The target was a bacterial ester cyclase. The binder, a nanobody, was modelled against a site made up of two helical patches, neighbouring strands and two loops.

Target sequence: MTDHRQRTQDINDRTYAAWNAHDPDAVAAVFAEDAVVREIGSPIESHGRAAVRARAVALLTAFPDFHLERVELIIDGDRHADRWILTGTHQGELFGIPPTGRRVRIEGATFTRMGPDGLVAEDVHLSDLAGLMAQLSG

Starting nanobody: QVQLVESGGGLVQAGGSLRLSCVVSGSTLSGISLGWYRQAPGKQRELVAAIPSNGSTFYVDSVKGRFTISKDNAKKTVYLQMNSLKPEDTADYFCNLLSLASPGGPVWGQGTQVTVSS

Structure prediction before any mutation:
């Protein structure tokens, strides 16, 4: 019981540290080999640790000053939900959009399920994509 | 699997209009975000317009006021109405999904060719 909560807290702390160190290998390492990353309302997913790493490369390339702030964390056994703020400057390609130089600040939430190996098995994001697009538009 | 099929391109005189269509299969259109892109010969593919899932619209400056992106959920179709066309709008046009879960998106379709003659 307490092991689950502490393990979840530890993996969540590692996740934020990895993103904020701009280390795609460290980001991928918190995920299970067969992990899935989904977004609410999207039919497309990232499957497997290699795909998770590629997603991190894409986002960290788009925003070389990427920063992820944890606003809130709720833990319930092998599941947790966090609310976050992403900031960065659009200096690399994103969604086929060349660098705009614009600074972005978007809020989101992530629902996470842990696997039996103590690594992330599934992330489900709810992101403010409309807000992101508005901030990138001129 | 989600598939996107572009159509409606063609040859048009400068100042003319065209309406492109992107038919989405393998998913509902509500709740997904899409964009229209173009690729001129020898150039990188660039976004020209986007319609996030909430129905708001976004345009790059070069097309603002001339192009309109819209969707019809019942027909699972996203449109790009292109007015006041210029020779520099000549390109292959593509639609694609927008998602932070997979920022590279799905496989690109064949696109639809737009040629604007002066």

Numbering is sequential along each chain, not an antibody scheme. All structures and outcomes were computed, not measured. Each round edited the best design so far, the template, and was compared with it.

## Round 1: A101V

The binder's Ala101, in CDR3, lay against target Arg38 and Glu39, its backbone hydrogen-bonding to Glu39 and Ser46. A101V ranked better and became the template. Valine kept the Ser46 bond, lost the Glu39 bond and also reached Val37, suggesting that its extra methyl groups filled space along the strand.

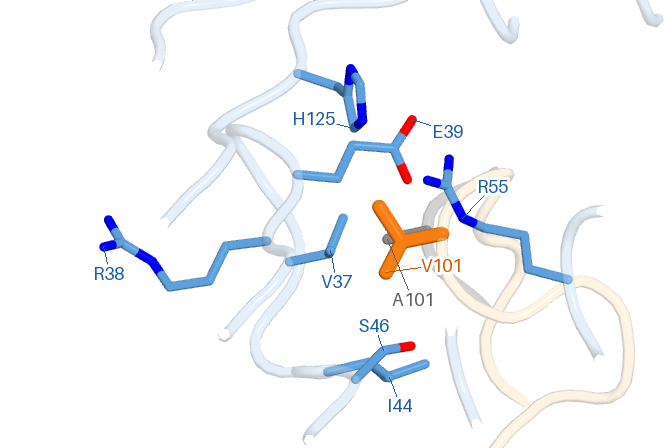
A101V near target Val37, Arg38, Glu39 and Ser46, with the old side chain gray, the new one orange and target residues blue. These views use one predicted model apiece and draw its polar contacts as dashes; a bond that most other predictions lack is treated as absent in the text.

## Round 2: A50G

Ala50, in CDR2, only grazed target Met133. A50G was computed to be unfavorable and was dropped. Glycine made no lasting contact, and binder Leu47 lost its backbone hydrogen bond to target Gly96. The methyl group may have steadied this face of the nanobody.

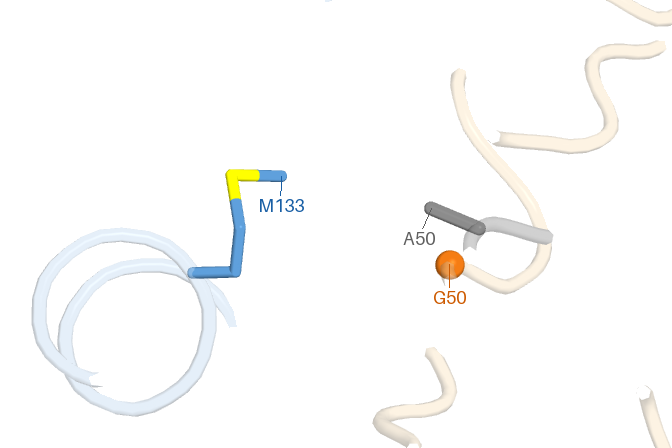
A50G beside target Met133.

## Round 3: S33W/L97K/S99R/V101F

In CDR1, Ser33 brushed target Gly41 and Leu129. In CDR3, Leu97 rested on Pro43 and Ile44, Ser99 hydrogen-bonded to Glu39, and Val101 covered Val37 through Glu39. S33W/L97K/S99R/V101F ranked worse and was discarded. The nanobody bound in a different orientation: Trp33 and Phe101 found hydrophobic partners, including target Phe95, but Lys97 lost contact and Arg99 did not keep the Glu39 bond. The added bulk may not have fitted the original arrangement, though no edit was isolated.

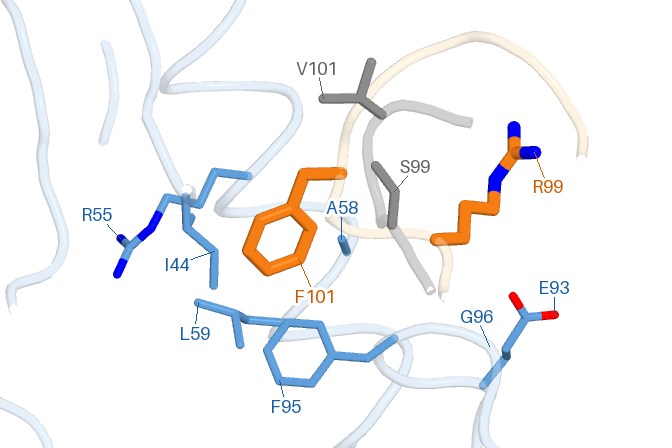
V101F and S99R near target Ile44, Arg55, Leu59 and Phe95, with the template superposed on the variant.

## Round 4: G31T

Gly31, in CDR1, skimmed target Gly41 and Ser42. G31T was predicted to be harmless, but with no gain the template stood. Threonine touched the same pair just as lightly.

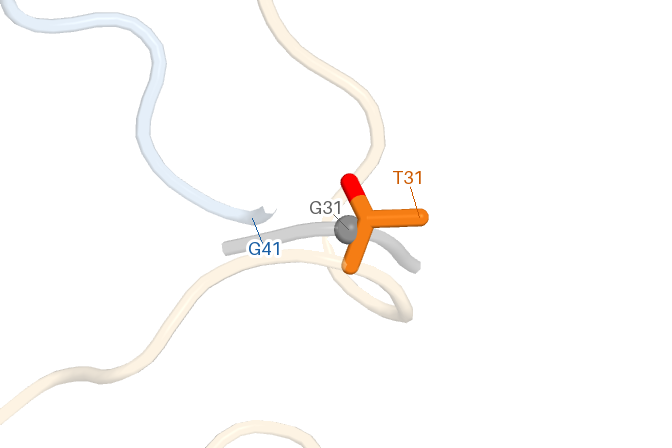
G31T beside target Gly41.

## Round 5: P52M

Pro52, in CDR2, sat on target Ala130. P52M was computed to be favorable and was carried forward. Methionine spanned Leu129, Ala130 and Met133, and its long, flexible side chain probably molded to this nonpolar helix face.

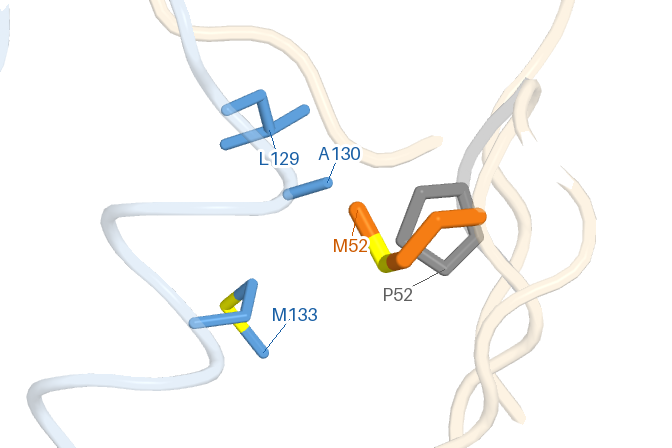
P52M with target Leu129, Ala130 and Met133.

## Round 6: I32L

Ile32, in CDR1, leaned on target Pro43. I32L ranked about the same and was not kept. Leucine preserved that contact, although binder Ser27 lost its own with Pro43. Either aliphatic shape apparently suited the proline ring.

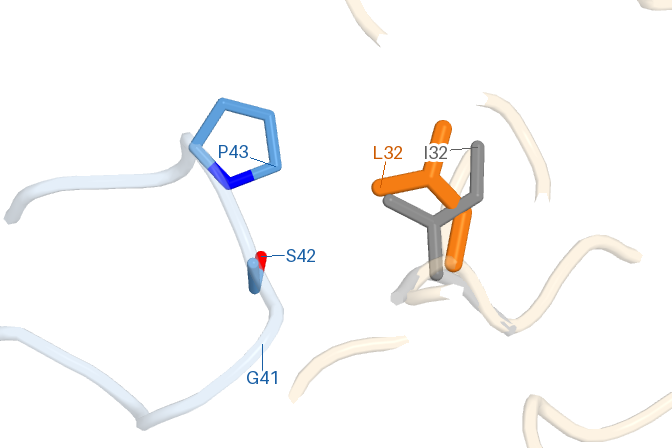
I32L with target Gly41, Ser42 and Pro43.

## Round 7: G31T

G31T was tried again, now alongside Met52, with Gly31 still skimming target Gly41 and Ser42. The edit was computed to be neutral, and the template stayed. This time threonine packed against Gly41 and hydrogen-bonded to its backbone. An exposed hydrogen bond may gain little over the bonds to water it replaces.

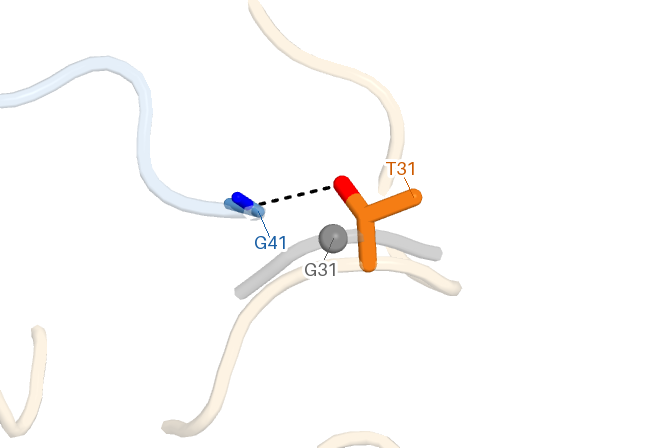
G31T next to target Gly41.

## Round 8: S27R/S33M/F58M/P103A

In CDR1, Ser27 contacted target Pro43 and Ser33 grazed Leu129. Phe58, in CDR2, covered target Ile97, Met133 and Ser137, while Pro103, in CDR3, lay on Arg55, Ala58 and Leu59. S27R/S33M/F58M/P103A ranked far worse and was rejected. Arg27 still met Pro43 and Met33 packed on Leu129, but Met58 retained only Met133 and Ala103 shifted to target Ala51. The Leu47 bond to target Gly96 also disappeared. Losing both rings plausibly weakened the packing on two helices, though the edits could not be separated.

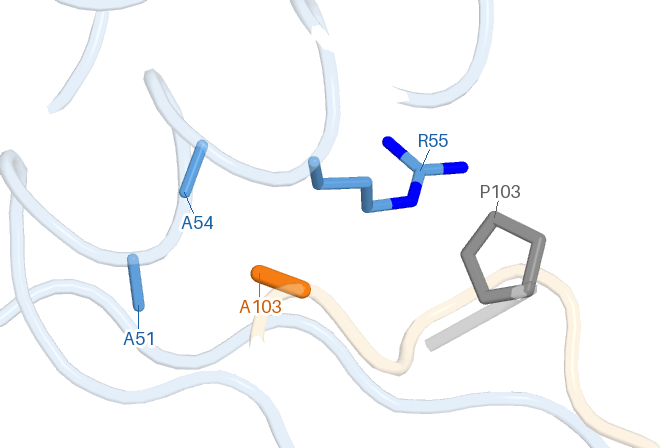
P103A near target Ala51, Ala54 and Arg55, with the template superposed on the variant.

## Round 9: N54M

Asn54, in CDR2, made glancing contact with target Ala130. N54M was predicted to be harmful and was set aside. Methionine found no stable partner, and binder Phe58 traded target Ser137 for Ala134. A nonpolar side chain probably had nothing to bury itself against here.

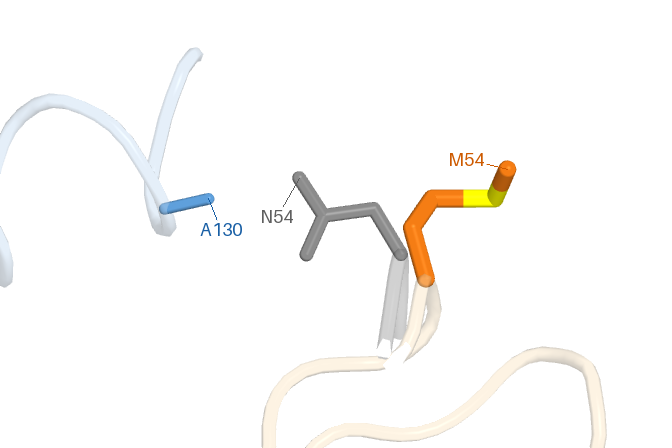
N54M near target Ala130.

## Round 10: S33D

The binder's Ser33 lay just within reach of target Leu129. S33D left the ranking essentially unchanged and was not adopted. Aspartate packed against Leu129, while binder Ser99 lost its Glu39 bond and Pro103 left target Leu59. Gains and losses may have cancelled.

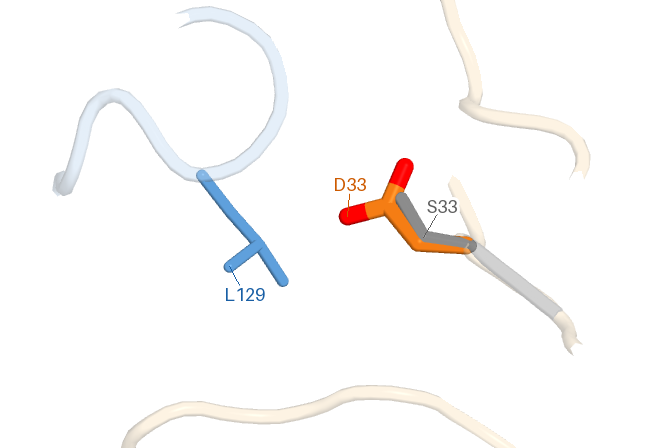
S33D beside target Leu129.

## Round 11: N54R/S56L/S99I/L100I

Asn54 and Ser56, in CDR2, both brushed target Ala130. In CDR3, Ser99 bonded to Glu39, and Leu100 nestled among Phe95, Leu129 and Leu132, its backbone bonding to Arg55. N54R/S56L/S99I/L100I was computed to be strongly unfavorable and was discarded. Arg54 made no lasting contact and Leu56 remained peripheral. Ile99 rested on target Ile44, and Ile100 touched Leu59 and Phe95 but neither Leu129 nor Leu132. Both hydrogen bonds were gone. This disruption of CDR3 was a likely cause, though not an isolated one.

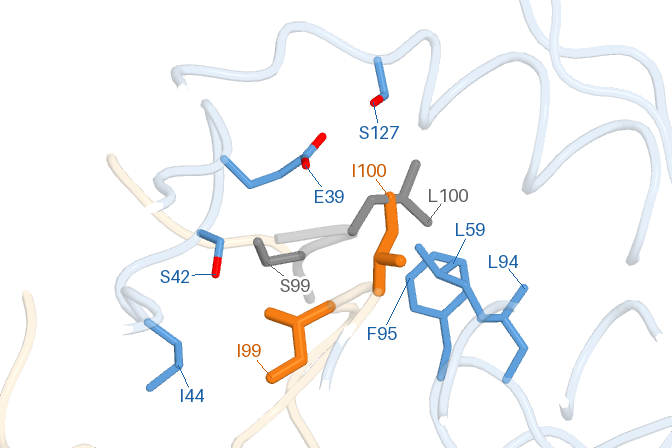
L100I and S99I with target Glu39, Ile44, Leu59 and Phe95.

## Round 12: S56M

The binder's Ser56 sat at the fringe of target Ala130. S56M was predicted to be harmless, without displacing the template. Methionine touched Ala130 no more firmly, suggesting that this position lay too far out for extra length to matter.

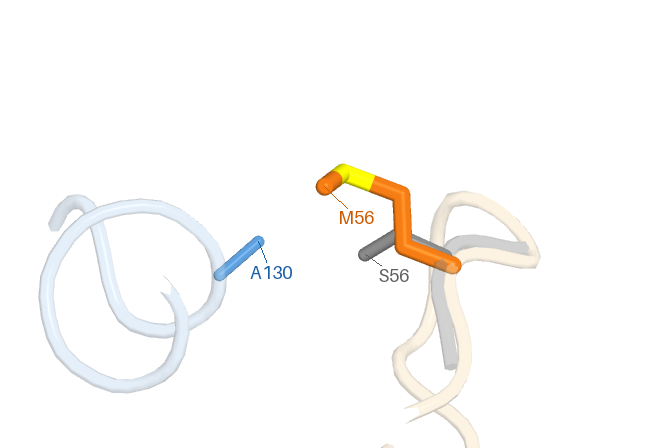
S56M near target Ala130.

## Round 13: M52I

The binder's Met52 covered target Leu129, Ala130 and Met133. M52I ranked worse, so methionine stayed. Isoleucine met the same residues, but binder Leu47 and Ser99 lost their bonds to target Gly96 and Glu39. Branching close to the backbone may have altered how the nanobody was seated.

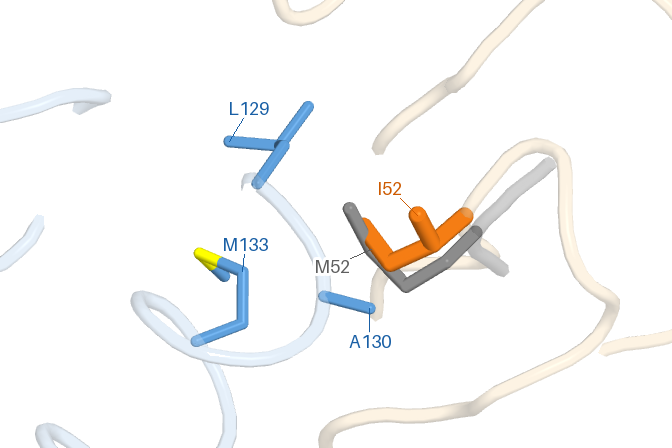
M52I with target Leu129, Ala130 and Met133.

## Round 14: G31K/I32Y/M52L/V101A

Binder Gly31 and Ile32 bordered the target loop from Gly41 to Pro43, Met52 covered the Leu129 helix, and Val101 lay along Val37 through Glu39. G31K/I32Y/M52L/V101A was predicted to be very harmful and was dropped. Lys31 only grazed Gly41, Tyr32 and Leu52 kept their predecessors' partners, and Ala101 bonded to Ser46 but lost Val37. Binder Ser99 switched its bond from Glu39 to Ser42. Undoing the edit of round 1 probably contributed, but the other edits' shares were unknown.

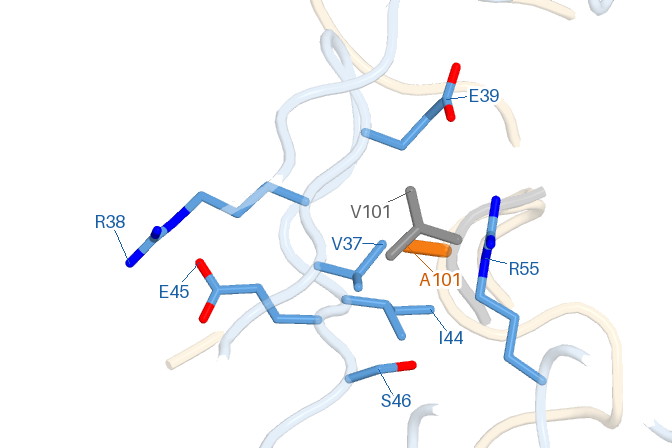
V101A near target Val37, Arg38, Glu39 and Ser46.

## Round 15: G31T/I32L/G104N/P106G

In CDR1, Gly31 skimmed target Gly41 and Ser42, and Ile32 leaned on Pro43. In CDR3, Gly104 had no lasting contact and Pro106 rested on Ile44. G31T/I32L/G104N/P106G ranked better and became the template. Thr31 bonded to the Gly41 backbone, Leu32 kept Pro43, and Asn104 and Gly106 lightly touched Ala58 and Ile44, respectively. Binder Ser99 gained target Ile44 and Val101 gained Glu45, while Ser27 left Pro43 and Pro103 left Arg55. The CDR1 edits had each been neutral alone, so the gain may have come from CDR3 resettling or from the combination.

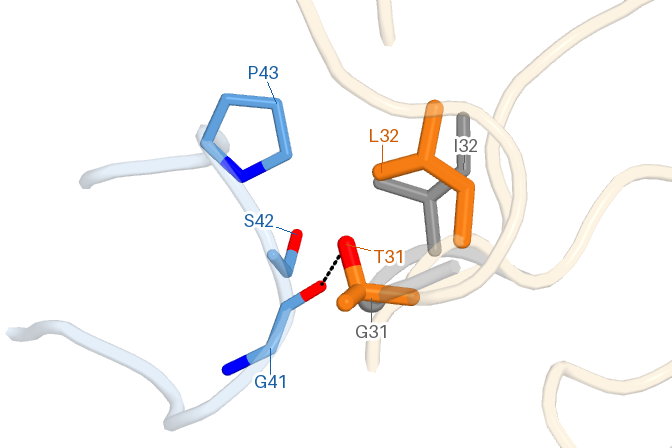
I32L and G31T with target Gly41, Ser42 and Pro43.

## The resulting design

The best design carried G31T/I32L/P52M/A101V/G104N/P106G. It ranked far better than the start, with a confidently predicted interface.

Final sequence: QVQLVESGGGLVQAGGSLRLSCVVSGSTLSTLSLGWYRQAPGKQRELVAAIMSNGSTFYVDSVKGRFTISKDNAKKTVYLQMNSLKPEDTADYFCNLLSLVSPNGGVWGQGTQVTVSS

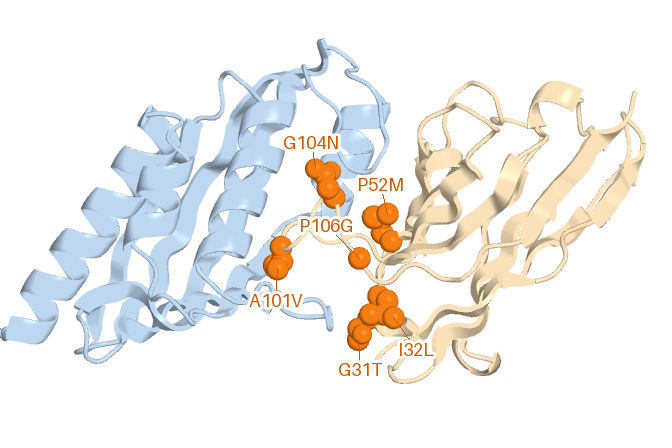
The whole final complex, with the target pale blue, the binder pale orange and side chains differing from the start as orange spheres.

The predictions favored nonpolar side chains of the right shape, most clearly valine over alanine at binder position 101, along the Val37 strand, and methionine over proline or isoleucine at 52, on the Leu129 helix. Binder Phe58, Leu100 and Pro103 supplied further packing on the target helices, Leu32 and Leu97 covered target Pro43, and Leu98 met Phe95. Hydrogen bonds ran from the binder's Ser99 to Glu39, from its framework Tyr37 and Leu47 to the Phe95 and Gly96 backbone, and from its CDR3 backbone to Arg55 and Ser46.

The predictions disfavored glycine at binder position 50, methionine at 54, and combinations that replaced Phe58, Leu97, Ser99, Leu100 or Pro103, although those residues were never tested singly. Lone edits at 31, 32, 33 and 56 were tolerated but brought no predicted gain.